Nanobody mutations against a Levilactobacillus brevis surface layer protein

The surface this nanobody covers is a patch of strands and adjoining loops, where tyrosines and valines lie among polar side chains. It belongs to a surface layer protein A domain-containing protein from Levilactobacillus brevis, possibly shown here as a single domain. Every structure is computed, and every verdict on binding comes from a prediction about the interface, not a measurement.

Target: MKIKSALSMGLVLTGLIVGGFTYTNTLKAEASSWHKESPKIARGTWTDKYKYPKGAMYDVLYISKNLFVFDDNDPHLSNLKYKKVGLNAYKFKGYEFELGKTVTDSGKWYFISKHHVRVSRLGYKFNLYK

Starting nanobody: QVQLVESGGGLVQPRGSLRLSCAASGFISEDGVMSWYRQAPGKEREMVSTIYGKDGTTNYSDSVKGRFTISRDNAKNTVYLHMNSLKPEDTAVYYCNAKIEGGNPWGQGTQVTVSS

Structure prediction before any mutation:
């Protein structure tokens, strides 16, 4: 498990997430509209393998229709929903099995293209490719 | 609902090889995430290897890279861990795990013991 994912420690489920995000007035209309499943642009396996030596661990984001897994259970969400929070920018929520409840993932996921996603989570930035 | 059953553990000599199997009893979509974990006596459970989705992207812990290979046979609903160049430090109970829409099941574990 890579330490650069703060959620892998299992202790960052609360305060940092709440303190890190502010919705704009344009997000008020979108806040009422969580959509079932994942957006199609998001689906696939996204990695930052290019950043690491051959054989080293790297970050993996796996998104299917109803499943969202980042690295090793950080998070693992099912019954997935998304909310559009900007142009090709999404937040995700779903049932997190380690917590036994529905949570909103702390990251804001920017799908720059169908092959490139960027996320900002708890002060870290990740660029993942498929 | 989905039950995972590991097999293939046993006693092996150093530098030996084993193949672990994890058979799923029930539907597991190609879109699931399958992992092997292990727990040695007195240690925390740690991830060993993971295979993601139907394109088969894999990830390995540093302690096993180059020696272990995870693979999936979707037709048989089975995930394998091919373990080569085994060391006494690999002695542990090995667990299969799935991250799927319907749950996060764990297998019962299979003991791997590398002698001496």
């Amino acid at each position: 498990m890579k330490i650069k994912s703060a959620l892998s420690m299992g202790l960052v489920l609360t305060g940092l997430i709440v303190g890190g995000f502010t919705y704009t007035n344009t997000l008020k209309a979108e806040a009422s509209s969580w959509h079932k499943e994942s957006p199609k642009i998001a689906r696939g396996t996204w990695t930052d393998k290019y950043k690491y030596p051959k054989g080293a661990m790297y970050d993996v984001l796996y998104i299917s229709k109803n499943l969202f897994v980042f690295d090793d259970n950080d998070p693992h969400l099912s019954n997935l929903k998304y909310k559009k929070v900007g142009l090709n920018a999404y937040k995700f929520k779903g049932y997190e099995f380690e917590l036994g409840k529905t949570v909103t993932d702390s990251g804001k996921w920017y799908f720059i293209s169908k092959h490139h996603v960027r996320v900002s989570r708890l002060g870290y930035k990740f660029n993942l490719y498929k | 609902q989905v039950q995972l059953v590991e097999s293939g553990g046993g006693l092996v000599q150093p530098r030996g090889s084993l193949r672990l199997s994890c058979a799923a009893s029930g539907f597991i979509s190609e879109d699931g995430v399958m992992s092997w974990y292990r727990q040695a006596p007195g240690k925390e459970r740690e991830m060993v290897s993971t295979i993601y989705g139907k394109d088969g992207t894999t990830n390995y812990s540093d302690s096993v890279k180059g020696r272990f290979t995870i693979s999936r046979d979707n037709a048989k609903n089975t995930v394998y861990l091919h373990m080569n160049s085994l060391k006494p430090e690999d002695t542990a109970v090995y667990y299969c795990n799935a991250k799927i829409e319907g749950g996060n099941p764990w297998g019962q574990g299979t003991q791997v013991t590398v002698s001496s």

Numbering runs sequentially along each chain, not by an antibody scheme. Each step mutates the incumbent, the best design so far, and is compared with it.

Step 1. What does G103Y, an aromatic ring in the binder's CDR3, do? Prediction: the variant scores level with the incumbent and is set aside. Tyrosine only grazes target His76 and Phe97, as glycine does, so the added bulk finds little to rest on.

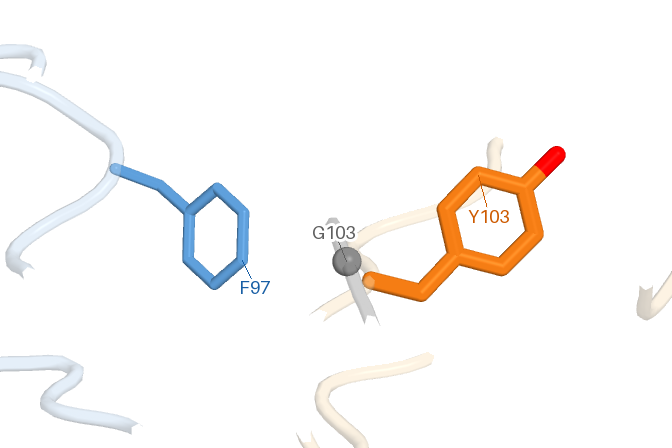
G103Y beside target Phe97, with the old side chain gray, the new one orange and target residues blue. The close-ups each come from a single predicted structure, whose polar contacts are dashed; the discussion ignores those that don't recur across predictions.

Step 2. And G102S, one position earlier? Prediction: affinity rises, making this the incumbent. Serine, like glycine, hardly reaches target Phe97, but binder Ile100 gains a backbone hydrogen bond to target His76. Replacing a flexible glycine may steady the loop.

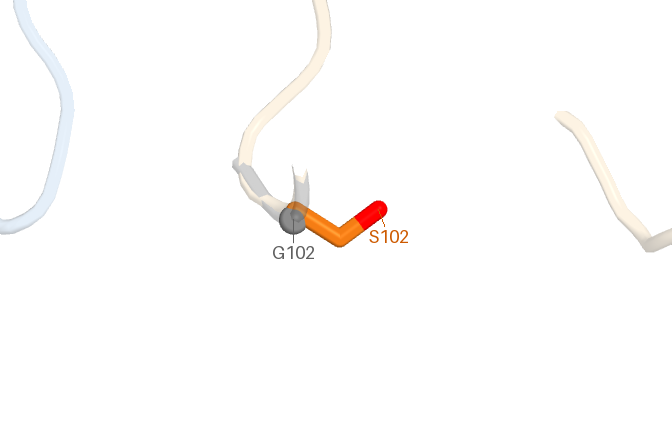
G102S, with no target residue near enough to draw.

Step 3. How do V33W in CDR1 and T57Q in CDR2 fare together? Prediction: the pair scores far below the incumbent. Binder Val33 normally rests against target Tyr62 and Val69, and binder Thr57 against target Thr45; the variant has no reliable placement. Tryptophan may be too large, but either mutation could be responsible.

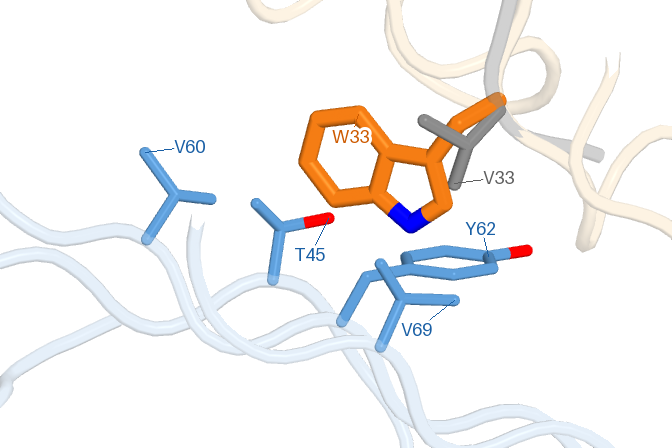
V33W laid onto the earlier design's pose, among target Thr45, Val60, Tyr62 and Val69.

Step 4. What follows from D55E and T57K, both in CDR2? Prediction: affinity rises, and both are kept. Binder Lys57 retains threonine's packing on target Thr45 and adds a hydrogen bond to its backbone, while binder Tyr52 also settles against Thr45. Glu55 makes no steady contact here, where aspartate brushed Thr45. Neither mutation can be credited alone.

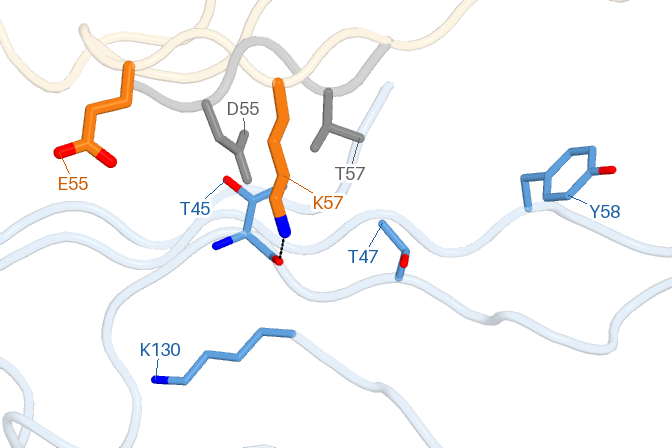
T57K and D55E near target Thr45, Thr47, Tyr58 and Lys130.

Step 5. Does E101V, removing a charge from CDR3, matter? Prediction: affinity holds steady, and the incumbent stays. Valine keeps glutamate's contact with target Asn66, adds packing on Leu67 and makes a backbone hydrogen bond to Ser78. Extra contacts need not bring a gain.

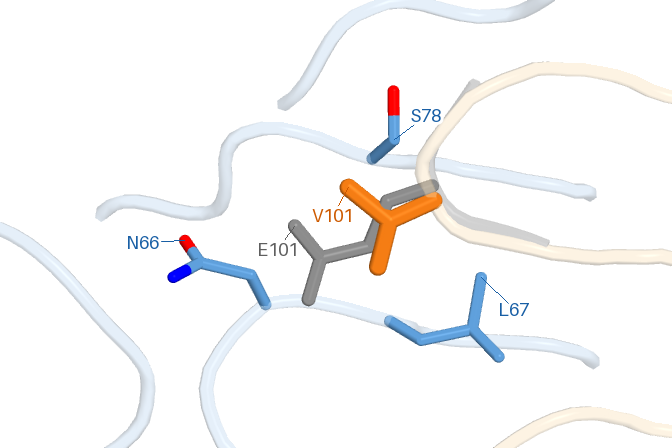
E101V with target Asn66, Leu67 and Ser78.

Step 6. What of G53D with N59H in CDR2? Prediction: this pair scores below the incumbent. Binder Asp53 loses glycine's light touch on target Tyr62, and His59 merely skims target Val60, as asparagine does, along with Asp71. These small differences do not explain the drop.

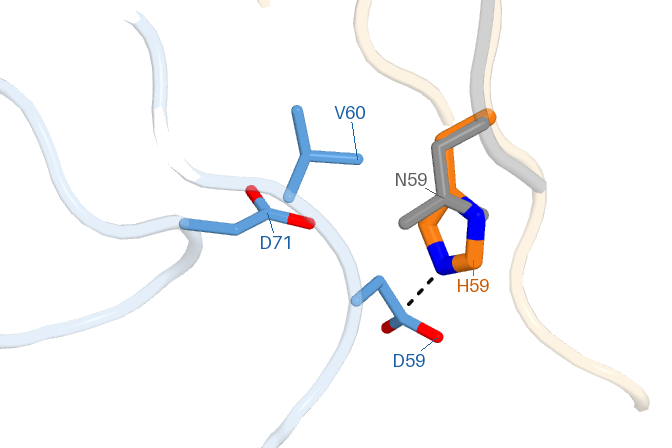
N59H near target Asp59, Val60 and Asp71.

Step 7. How does D31E in CDR1 combine with Y52R in CDR2? Prediction: affinity falls steeply. Binder Asp31 lies against target Ser64, and binder Tyr52 spans target Thr45, Val60 and Tyr62; once both change, no dependable pose emerges. Trading that ring for a charge is a plausible cause, though not an isolated one.

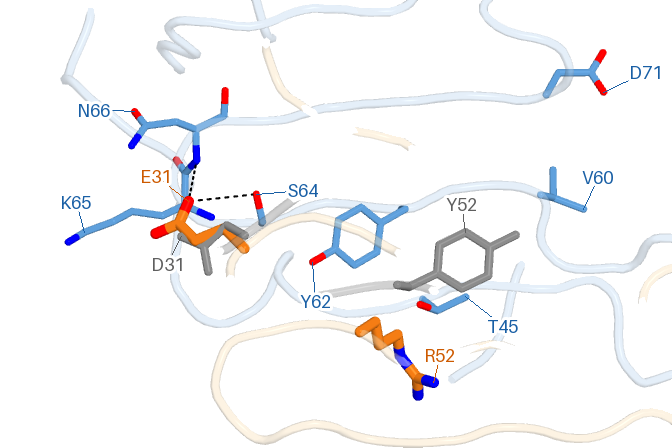
D31E and Y52R, with target residues including Thr45, Val60, Tyr62 and Ser64.

Step 8. What does one more carbon do in CDR1, with V33L? Prediction: leucine scores below valine. It keeps target Tyr62 but loses Val69, and the pose shifts, pulling binder Lys57, Lys99 and Glu101 off target Thr45, His76 and Asn66 while new contacts form elsewhere. The site seems to fit a compact side chain, consistent with step 3.

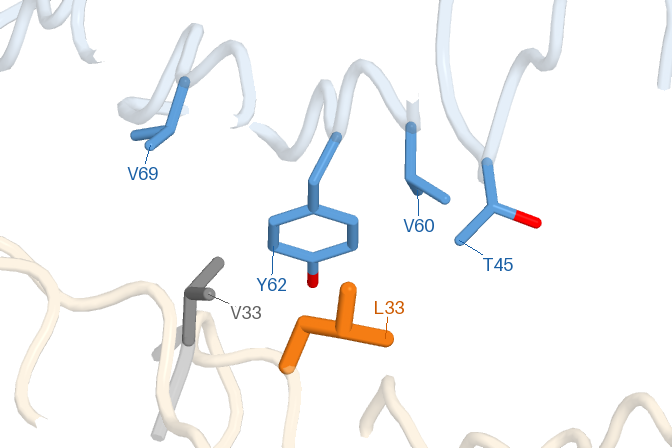
V33L among target Thr45, Val60, Tyr62 and Val69.

Step 9. And T50I, at the start of CDR2? Prediction: affinity falls. Threonine has no steady target contact, and isoleucine only just reaches target Asp72. A hydrocarbon is a poor partner for a carboxylate, but so faint a contact leaves the cause uncertain.

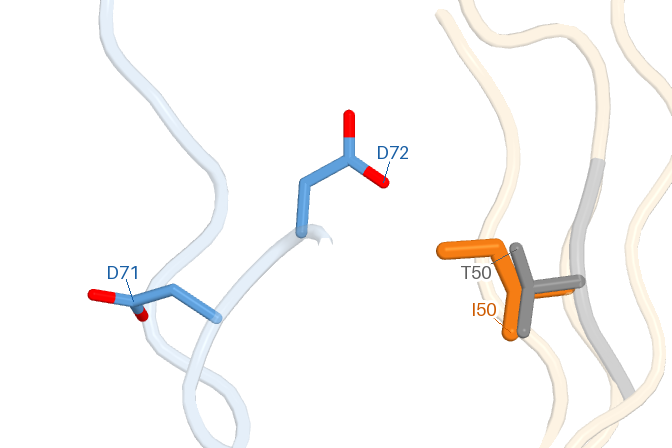
T50I near target Asp71 and Asp72.

Step 10. What happens with D31W and G32R, side by side in CDR1? Prediction: the variant lands far below the incumbent. Binder Asp31 ordinarily meets target Ser64 and Gly32 brushes target Leu67, but the mutant cannot be placed with confidence. Two large side chains may crowd this edge.

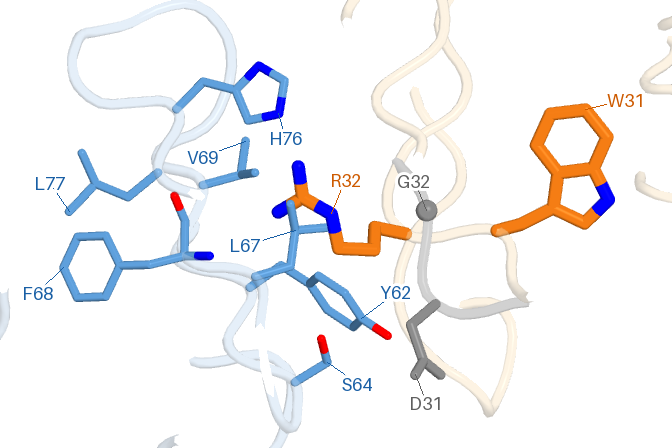
G32R and D31W laid onto the earlier design's pose, near target residues including Tyr62, Ser64 and Leu67.

Step 11. Does I28K, earlier in CDR1, make a difference? Prediction: it scores above the incumbent and replaces it. Neither side chain holds a steady target contact, so the effect is presumably indirect. Binder Asn59 now packs against target Val60 and binder Glu101 gains a backbone hydrogen bond to target Ser78, while binder Asp31 leaves target Ser64.

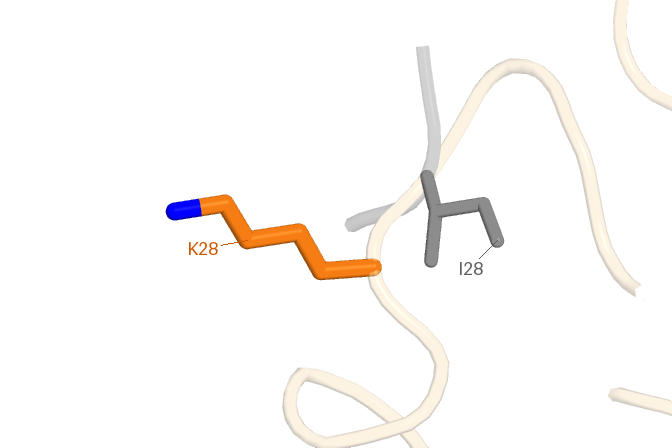
I28K, with no target residue close enough to show.

Step 12. What does E101M do in CDR3? Prediction: affinity falls. Methionine still meets target Asn66, but the backbone hydrogen bond to Ser78 disappears, as does packing between binder Met47 and target Met57. Since valine was tolerated earlier, backbone positioning may matter more than charge.

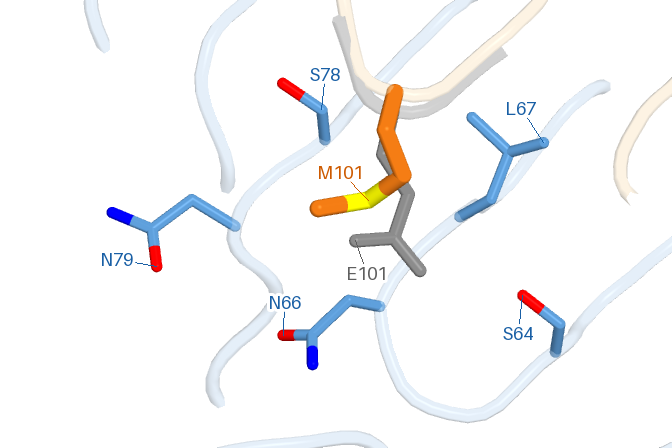
E101M near target Ser64, Asn66, Leu67, Ser78 and Asn79.

Step 13. How do two aspartates fare, G53D in CDR2 and N104D in CDR3? Prediction: together they score below the incumbent. Binder Asp53 gains a hydrogen bond to target Thr45 and packs against Tyr62, but binder Asn59 loses its bond to the target Tyr58 backbone. Where binder Asn104 skimmed target Asn73 and His76, Asp104 sits near target Glu98, so repulsion may contribute.

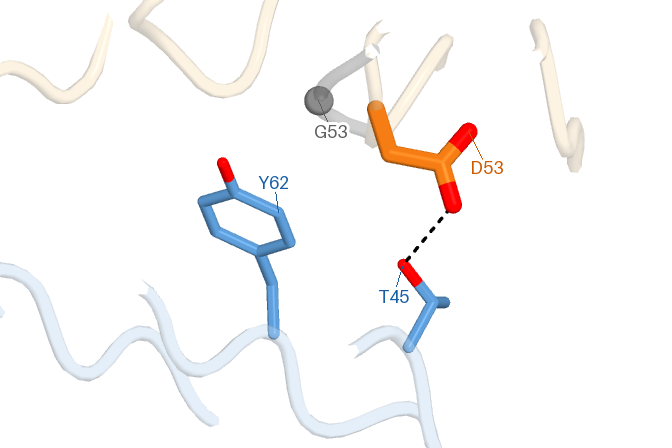
G53D with target Thr45 and Tyr62.

Step 14. What about Y52F in CDR2 with N104R in CDR3? Prediction: affinity is essentially unchanged, and neither is kept. Phenylalanine preserves tyrosine's packing and adds target Asp71, while arginine forms salt bridges with target Asp74 and Glu98. Losses may offset these gains: binder Asn59 releases the target Tyr58 backbone, and binder Lys99 leaves target Asn73.

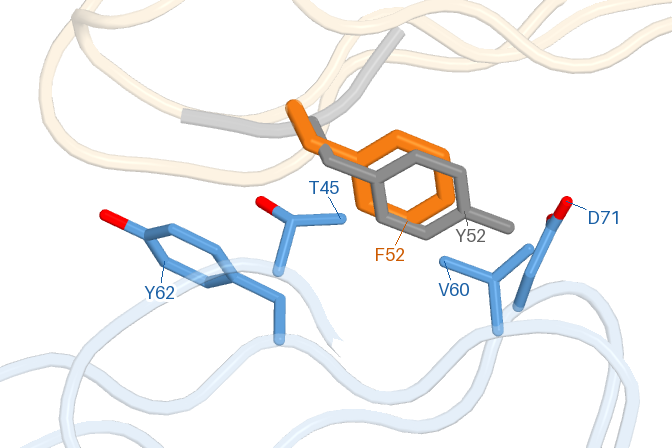
Y52F among target Thr45, Val60, Tyr62 and Asp71.

Step 15. What does a positive charge do in CDR2, with N59K? Prediction: it ties with the incumbent, which remains. Lysine keeps asparagine's hydrogen bond to the target Tyr58 backbone and its packing on Tyr58 and Val60, adding a salt bridge to Asp71. That bridge may only repay the cost of shedding water.

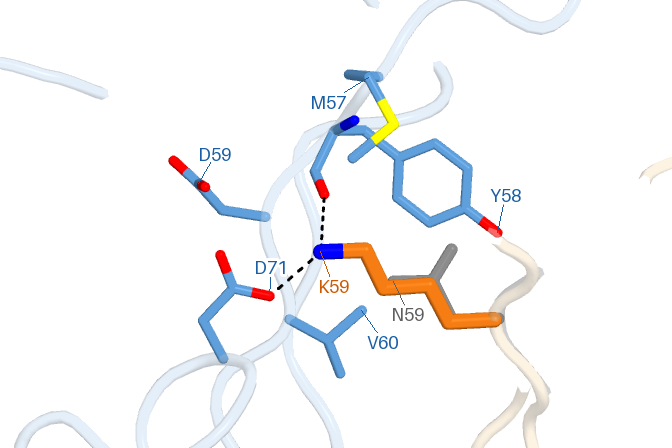
N59K near target Met57, Tyr58, Asp59, Val60 and Asp71.

Step 16. And D31L in CDR1 with N59H in CDR2? Prediction: affinity falls. Binder Leu31 loses aspartate's faint contacts with target Tyr62 and Leu67, although binder Glu30 gains hydrogen bonds to target Tyr62 and Ser64. Binder His59 gives up target Tyr58 and Val60 for a bond to the Met57 backbone. Histidine is suspect, as in step 6, but is never tested alone.

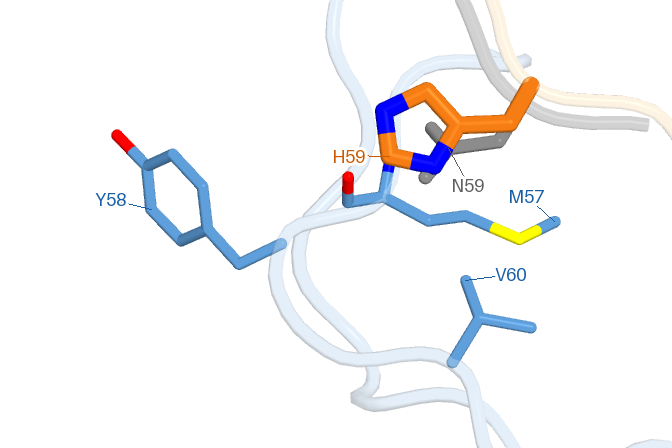
N59H near target Met57, Tyr58 and Val60.

Step 17. What does G53M do by itself in CDR2? Prediction: the variant scores far below the incumbent. Methionine grazes target Tyr62 just as glycine does, yet binder Val33 loses target Val69, and binder Asn59 loses target Val60 and the bond to Tyr58. Despite new contacts from neighboring residues, the loop appears to need glycine's small size or backbone freedom, which also fits both aspartate variants.

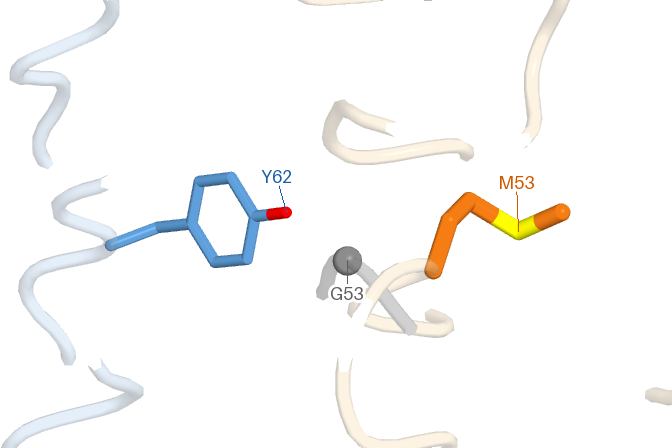
G53M beside target Tyr62.

Step 18. How does K57I fare in CDR2? Prediction: affinity stays about level, so lysine remains. Isoleucine still packs against target Thr45 but cannot hydrogen bond to its backbone through the side chain. That bond and the positive charge both seem dispensable.

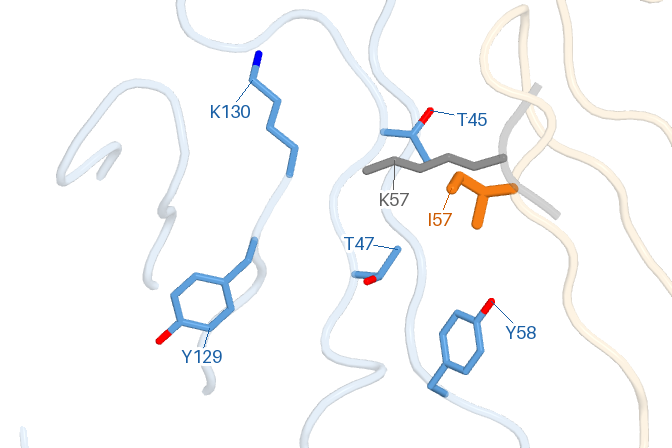
K57I near target Thr45, Thr47, Tyr58, Tyr129 and Lys130.

The best design carries I28K, D55E, T57K and G102S. Its predicted affinity is far above that of the start, and its modelled interface is confident.

Final nanobody: QVQLVESGGGLVQPRGSLRLSCAASGFKSEDGVMSWYRQAPGKEREMVSTIYGKEGKTNYSDSVKGRFTISRDNAKNTVYLHMNSLKPEDTAVYYCNAKIESGNPWGQGTQVTVSS

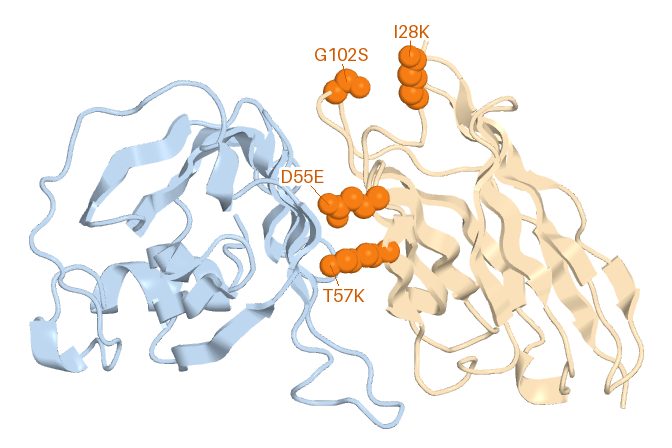
The whole final complex, target pale blue and binder pale orange, with side chains that differ from the start as orange spheres.

What does this target want? The predictions favor a compact valine at binder position 33 against target Tyr62 and Val69, an aromatic ring at 52 across target Thr45, Val60 and Tyr62, and glycine at 53. Binder position 57 accepts lysine or isoleucine against target Thr45, which binder Glu55 also hydrogen bonds in the final model. At binder position 59, asparagine or lysine reaches the target Tyr58 backbone, while the binder's framework residues Met47, Asp62 and Lys65 cover the adjacent target loop.

In the binder's CDR3, the favored arrangement rests Lys99 on target Val69, Asn73 and His76, with backbone hydrogen bonds from Ile100 and Glu101 to target His76 and Ser78. Binder Ser102 and Lys28 appear to help indirectly.

The predictions disfavor a larger side chain at binder positions 33 or 53, isoleucine at 50 and methionine at 101. Paired mutations cast less certain doubt on bulk at 31 and 32, arginine at 52, histidine at 59 and aspartate at 104. Added salt bridges bring no predicted gain here; preserving the existing fit appears to count for more.